Editing a minibinder against an acyl carrier protein

The target is an acyl carrier protein from Thermotogota, a small acidic protein of the family that carries growing fatty acid chains.

Target sequence: MRDLEIYEIVKGIIVKRMGVSASTVLPQSSLTEDIGADSLELVDLMMDLEEILGIRIENSELSDVETVRDVVNLIESKRRVSV

Starting binder, 66 residues: PPANMTPAERRKAAKKRRKNLTKLLRMVNAGLRKLRGRSSRQARIRRRYLQDFRAFFIQALAELPQ

In silico complex, binder last:
């Protein structure tokens, strides 16, 4: 249930920020190749996630992120520590 | 510290990571060009983020095996 909740939050931000159909935002969707985010959109997405979820994302963590699932997994790993 | 990978597996992973980092670096540079001449608070914050990413991606590329 928490995993699904995080996924829906991430999906909602992507849809709003990038103006894509919710149907294109799948766990396996590449942020750059499938969704088509540019670097300004990715920065804005990161800032929204950090603010809404109360987390800090490091540069080293982002170089390994390609898909929506990678974003969700990253967030989950950080929220487990903060609880 | 070395991974538990064979040398061939390590070379393949490095090639994939180099390709990905190169793409990310090009995207960051394009974003920085879009911000050129912009001085709003939002533009300055975005530029700082992109500059930090650029520095990290350059260093990460330099650390990859040939």
């Amino acid at each position: 249930m928490r995993d699904l909740e995080i996924y829906e939050i991430v999906k909602g931000i992507i849809v709003k920020r990038m103006g894509v159909s919710a149907s294109t935002v799948l766990p396996q969707s590449s942020l750059t190749e499938d969704i088509g985010a540019d670097s300004l959109e990715l920065v804005d997405l990161m800032m929204d996630l950090e603010e809404i979820l109360g987390i800090r994302i490091e540069n080293s963590e982002l170089s390994d992120v390609e898909t929506v699932r990678d974003v969700v997994n990253l967030i989950e790993s950080k929220r487990r520590v903060s609880v | 510290p070395p991974a538990n990978m064979t040398p061939a597996e390590r070379r393949k992973a490095a090639k994939k990571r180099r390709k990905n980092l190169t793409k990310l670096l090009r995207m960051v540079n394009a974003g920085l060009r879009k911000l050129r001449g912009r001085s709003s608070r939002q533009a300055r914050i975005r530029r700082r983020y992109l500059q930090d990413f650029r520095a990290f991606f350059i260093q990460a590329l330099a650390e990859l095996p040939q």

The site covers the target's helical stretches S39 to E50 and N59 to D64, plus neighboring loops, and mixes acidic side chains with hydrophobic ones. All structures here are computed, and every binding outcome is inferred from them rather than measured. Edits are always in the binder. Each variant is compared with the reference, the best design so far, which is initially the starting binder.

Variant 1 makes R17N, K23F, Q42E and D52N. R17 pairs with target D64, K23 bonds to target T32 and E33, Q42 has no steady partner, and D52 grazes target N59. The predicted verdict is sharply reduced binding. No reliable pose emerges, perhaps because positive charges facing an acidic surface are gone.

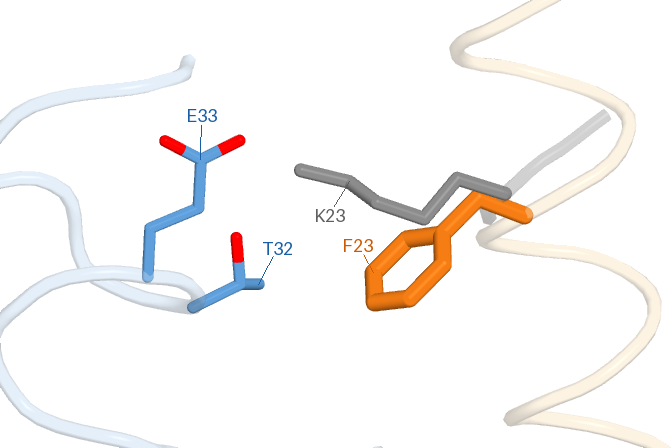
K23F near target T32 and E33, with the old side chain gray, the new one orange and target residues blue. In every panel, a dashed line is a polar contact in that particular model; the text counts only contacts that most of the models share.

Variant 2 makes L24Y, L50F, F53Y and F56L. On the target, L24 brushes S63, L50 rests on S39 and V43, F53 on M46, N59 and L62, and F56 on N59 and S60. This variant is expected to lose much of its affinity. Its placement is uncertain, and the bulkier side chains may crowd the interface.

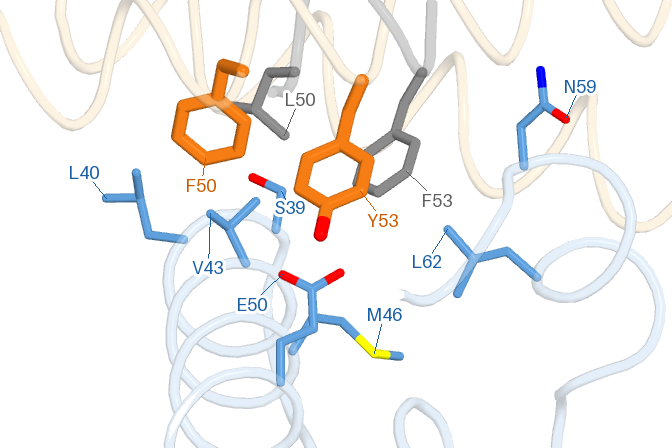
F53Y and L50F near target S39, V43, M46 and L62.

Variant 3 makes R17Q, L24V, R46I and F57K. R17 and R46 form salt bridges with target D64 and D44, while L24 and F57 skim target S63. Where these edits are made, predicted affinity falls steeply. The binder finds no dependable position, plausibly because neither glutamine nor isoleucine can replace a salt bridge.

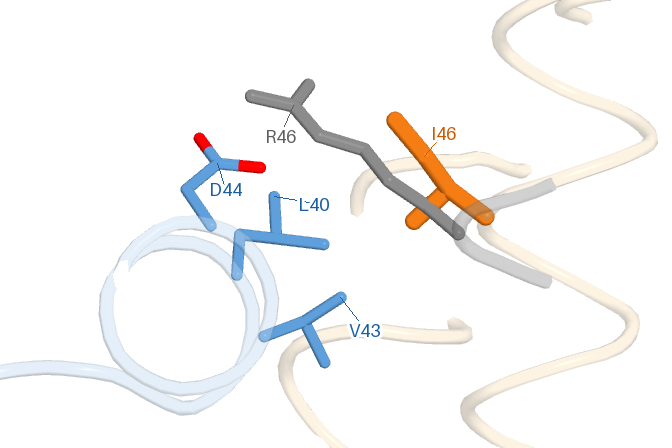
R46I near target L40, V43 and D44, laid onto the reference pose.

Variant 4 makes K34F, R46K, Y49N and L50D. K34 meets target D38 and L40, and R46 target D44. Y49 lies across target V43, M46 and M47 and hydrogen-bonds to E50, with binder L50 alongside on target S39 and V43. Swap these in and the modelled binder ends up far weaker, with no settled pose. An aspartate against target V43 would be costly to bury.

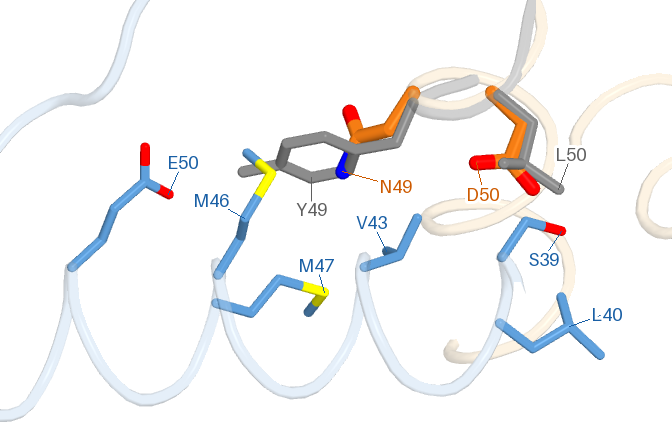
L50D and Y49N near target V43, M47 and E50, laid onto the reference pose.

Variant 5 makes K23L, M27Y, K34N and F56Y. The lysines pair with target E33 and D38. M27 nestles against target T32 and D38 with a backbone hydrogen bond to S39, and F56 covers target N59 and S60. The computed verdict is greatly reduced binding. The complex is unresolved, possibly because the first helix loses charge pairs while taking on a rigid ring.

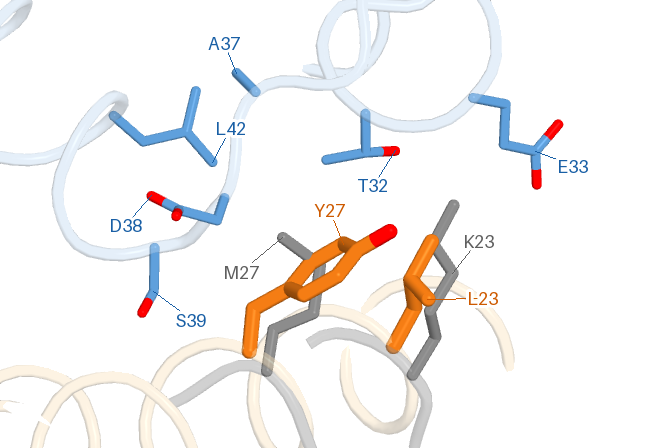
M27Y and K23L near target T32, E33, D38 and S39.

Variant 6 makes L24V, Y49A, L50F and F56I. L24 grazes target S63, Y49 and L50 share target V43, and F56 contacts target N59 and S60. The variant is predicted to lose affinity heavily, and no trustworthy pose remains. Alanine probably leaves the target's methionines uncovered, and phenylalanine may fit poorly next door.

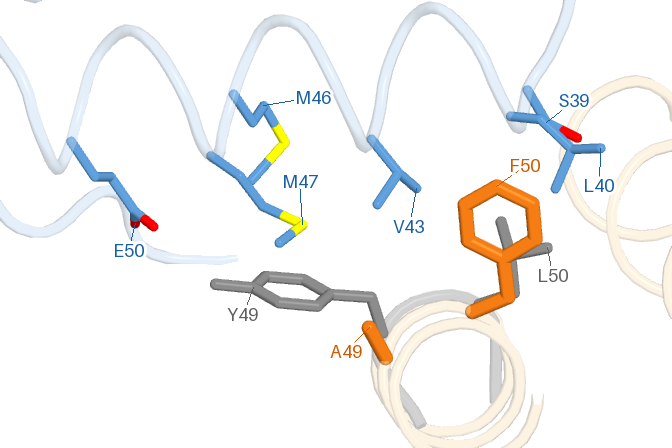
Y49A and L50F near target V43, M46 and M47, laid onto the reference pose.

Variant 7 makes L35I and F56E. L35 leans on target L40, and F56 on target N59 and S60. With these edits, predicted affinity is about preserved, and the reference stays. Both new residues keep the same partners, while R46 gains packing on target L40 and F53 on target V43. Position 56 apparently needs no ring, which suits its polar neighbors.

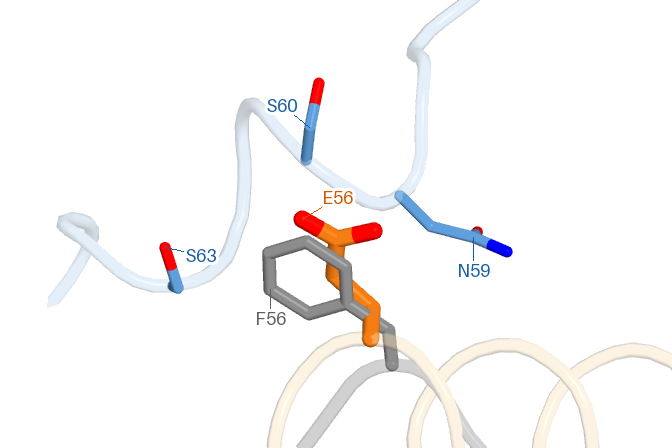
F56E near target N59, S60 and S63.

Variant 8 makes R17D, M27Y, V28Q and L50Q. R17 pairs with target D64, and the other three all touch target S39, V28 only lightly. Swap these in and the binder is expected to be much weaker. It lacks a credible pose. Aspartate could repel target D64, and glutamine is a poor cover for the V43 that binder L50 packs against.

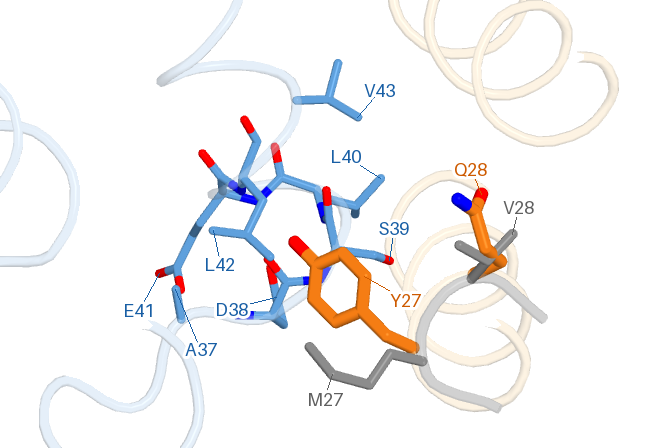
M27Y and V28Q near target D38, S39 and L42, laid onto the reference pose.

Variant 9 makes K23H, M27I, Q42N and Y49M. K23 and M27 hold the target loop around T32, Q42 has no stable contact, and Y49 spans target V43 to E50. The predicted verdict is severely reduced binding, without a clear pose. Mostly neutral histidine and a methionine lacking tyrosine's hydroxyl may give up the bonds to target E33 and E50.

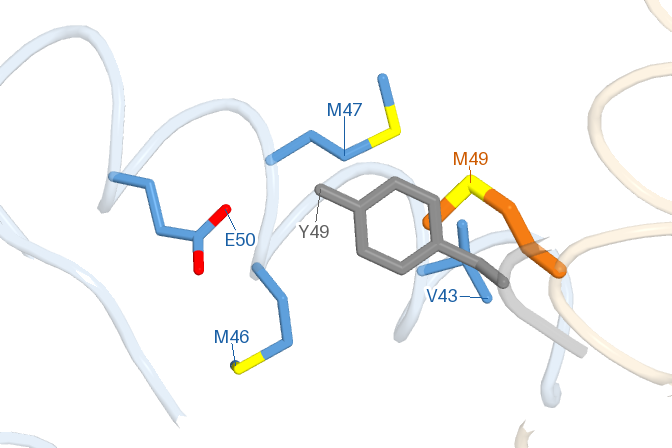
Y49M near target V43, M46, M47 and E50.

Variant 10 makes L24K and L50K. L24 lightly meets target S63, and L50 sits on target S39 and V43. The variant is computed to lose a great deal of affinity and cannot be placed reliably. Even on an acidic target, lysine seems unwelcome where no acid is in contact, though either edit could be responsible.

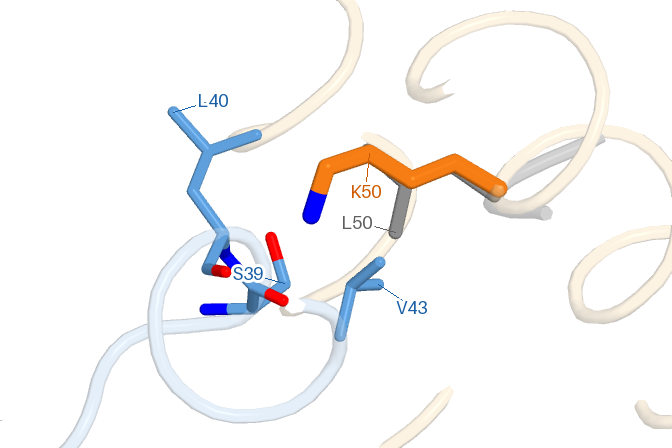
L50K near target S39, L40 and V43, laid onto the reference pose.

Variant 11 makes N20T, R46L, F53Y and F56Y. N20 skims target S63 and E66, R46 pairs with target D44, and the phenylalanines flank target N59. Where these edits are made, modelled affinity drops sharply and the pose is undetermined. Leucine cannot bond to target D44, and a hydroxyl at 53 may sit badly near target L62.

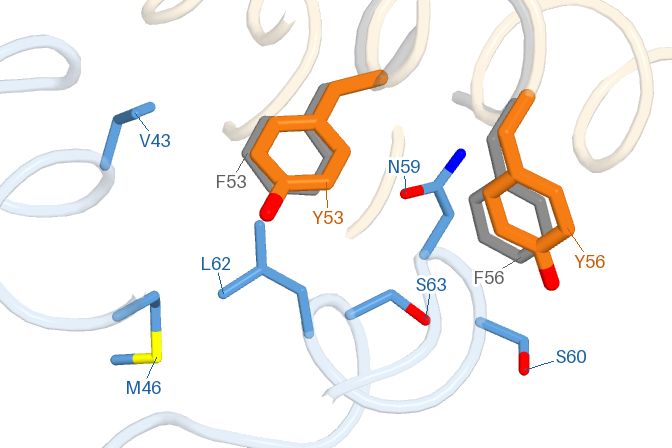
F53Y and F56Y near target M46, N59, S60 and L62.

Variant 12 makes N20R and D52G. N20 only brushes target S63 and E66, as D52 does target N59. Swap these in and the binder ends up stronger in prediction, becoming the reference. R20 hydrogen-bonds to the backbone of target S63 and V65, packs against E66 and forms a salt bridge with it. G52 makes a backbone hydrogen bond to target N59. Arginine's reach and the removal of an acid could both help.

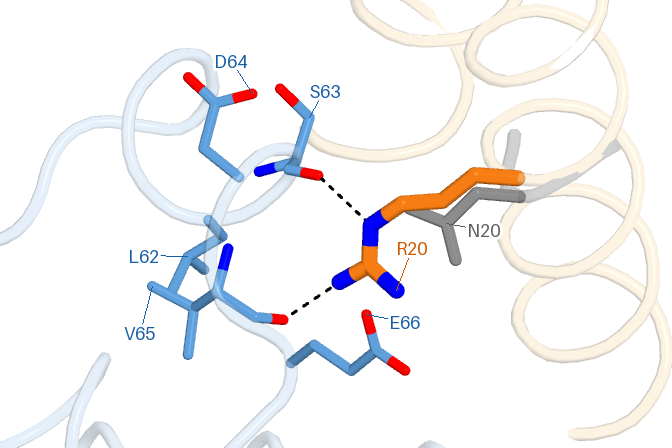
N20R near target S63, V65 and E66.

Variant 13 makes R20K, Y49R, F53Q and F56Y. R20 grips the target around E66, Y49 covers target V43, M46 and M47 and bonds to E50, F53 touches target M46, N59 and L62, and F56 target N59 and S60. The predicted verdict is improved binding, and all four edits carry forward. R49 still lies on target V43 and M47 but now forms a salt bridge with E50. K20 loses the bond to target S63, Q53 keeps only target L62, and Y56 keeps its partners. The new charge pair may outweigh the lost packing, although no edit is isolated.

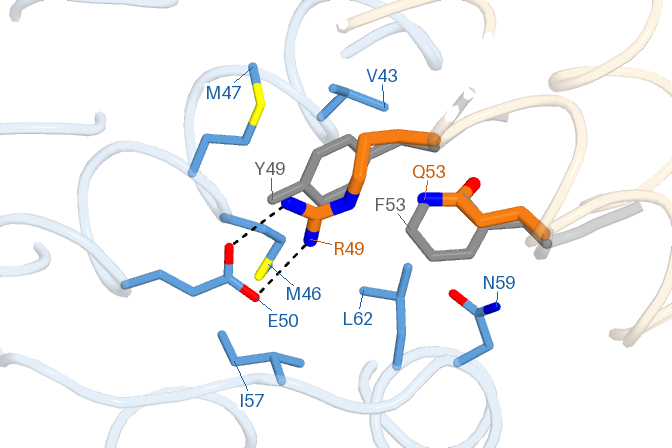
Y49R and F53Q near target V43, M47, E50 and L62.

Variant 14 makes K20R, V28R, Q42H and R46Q. K20 bonds to target V65 and E66, V28 grazes target S39, and Q42 has no lasting partner. R46 pairs with target D44 but lies close to the binder's own R17. This variant is predicted to gain affinity, and it becomes the reference. R20 regains the target S63 backbone, H42 and Q46 both hydrogen-bond to target D44, and Q46 packs on target L40. R28 only skims the target, and K23 loses its bond to target T32. Neutral partners may satisfy target D44 while easing repulsion within the binder.

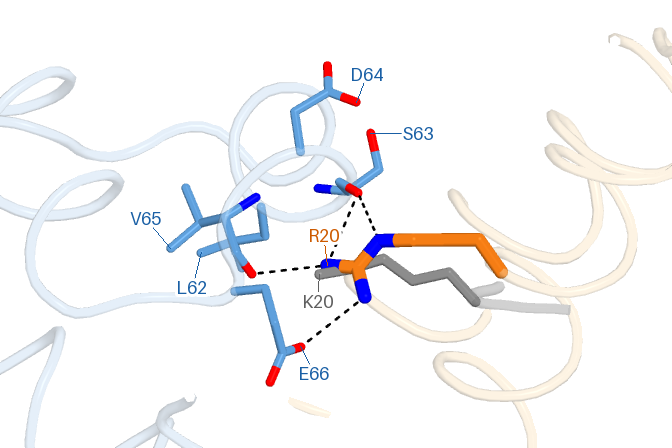
K20R near target S63, V65 and E66.

Variant 15 makes R17A, H42F, Q53E and Y56T. R17 bonds to target S63 and D64, and H42 to target D44, while Q53 rests on target L62 and Y56 on target N59 and S60. With these edits, expected affinity plunges and no convincing pose survives. Alanine and phenylalanine probably leave target aspartates short of partners.

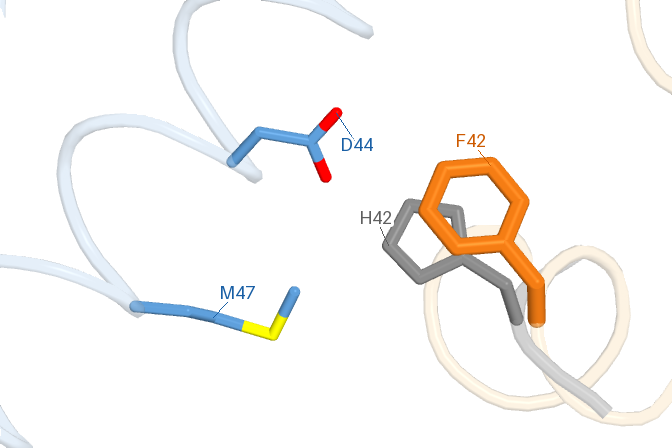
H42F near target D44 and M47, laid onto the reference pose.

Variant 16 makes L24V, R49E, L50K and Y56F. L24 now packs on target S63, R49 pairs with target E50 while near target R56, L50 covers target S39 and V43, and Y56 target N59 and S60. Swap these in and the computed binder is far weaker, its position unclear. Glutamate would face target E50, and lysine again displaces the leucine on target V43.

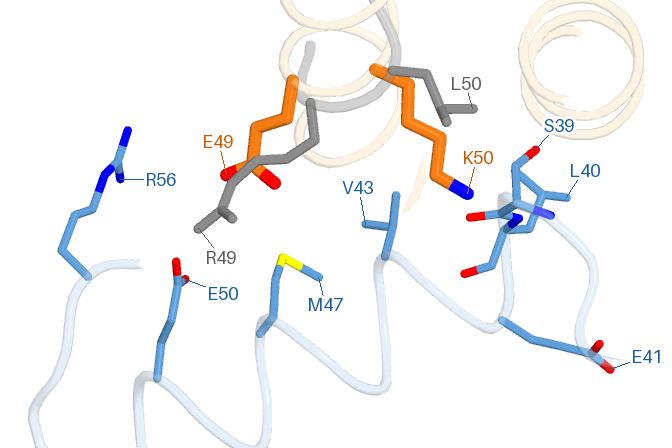
R49E and L50K near target V43, E50 and R56, laid onto the reference pose.

Variant 17 makes R17W, M27F, L35I and L50K. R17 holds target S63 and D64, M27 fits against target T32, D38 and S39, and the leucines cover target L40, S39 and V43. The predicted verdict is much reduced binding, with no firm pose. L35I was tolerated in variant 7, so the other three are likelier causes.

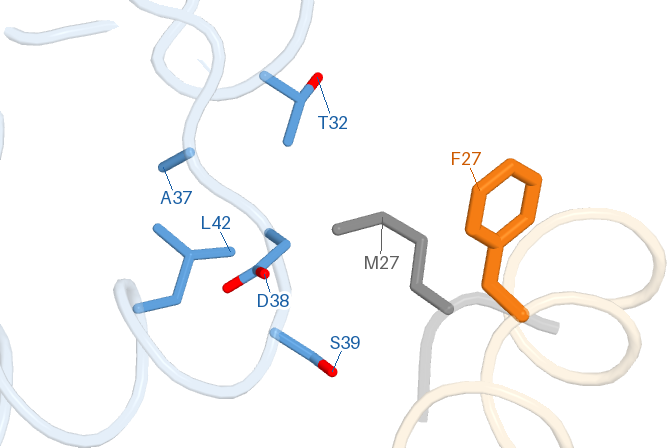
M27F near target T32, D38 and S39, laid onto the reference pose.

Variant 18 makes R20S, R28V, H42R and Q53Y. R20 bonds to target S63, V65 and E66, R28 grazes target S39 and L42, H42 bonds to target D44, and Q53 touches target L62. The variant is expected to lose affinity by a wide margin. S20 merely brushes target S63, and V28 target S39. R42 pairs with target D44 but crowds the binder's R17. Y53 adds target V43 and N59, yet Q46, R49 and L50 each lose packing. Serine's short reach and renewed repulsion are plausible causes.

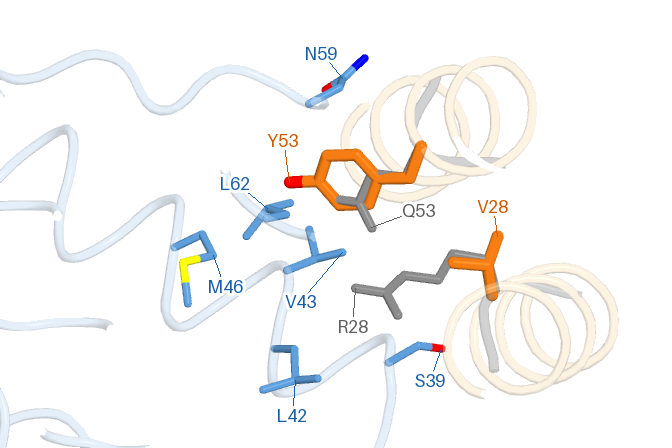
Q53Y and R28V near target S39, V43, N59 and L62.

The best design is variant 14, predicted to bind far better than the start and with a confidently modelled interface. It carries N20R, V28R, Q42H, R46Q, Y49R, D52G, F53Q and F56Y.

Final sequence: PPANMTPAERRKAAKKRRKRLTKLLRMRNAGLRKLRGRSSRHARIQRRRLQGQRAYFIQALAELPQ

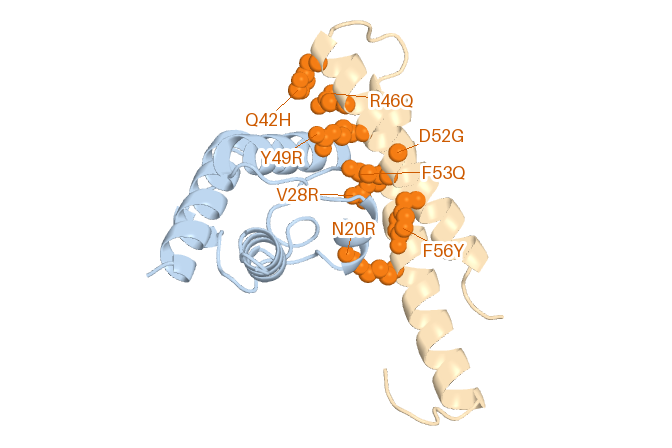
The final complex, with the target pale blue, the binder pale orange and side chains that differ from the start as orange spheres.

The predictions favor long, positive side chains that reach particular target acids: binder R17 to D64, R20 to E66, K23 to E33, K34 to D38 and R49 to E50. Arginine at 20 also bonds to the target backbone, and at 49 it covers target V43 and M47. For target D44 they favor the hydrogen-bonding pair H42 and Q46 over an arginine close to binder R17.

Between these anchors, they favor nonaromatic hydrophobic residues in the binder: L24 on target S63, M27 on the T32 to S39 stretch, leucine or isoleucine at 35 on L40, I45 on M47, and L50 on S39 and V43. Binder G52 and Q53 suit target N59 and L62, and position 56 appears more tolerant.

They disfavor replacing binder R17, K23, L24, M27, K34 or L50, shortening position 20 to serine or threonine, and placing tyrosine at 53. Every such variant is predicted to bind far worse, though each carries other edits too, so these warnings rest on combinations rather than on single changes.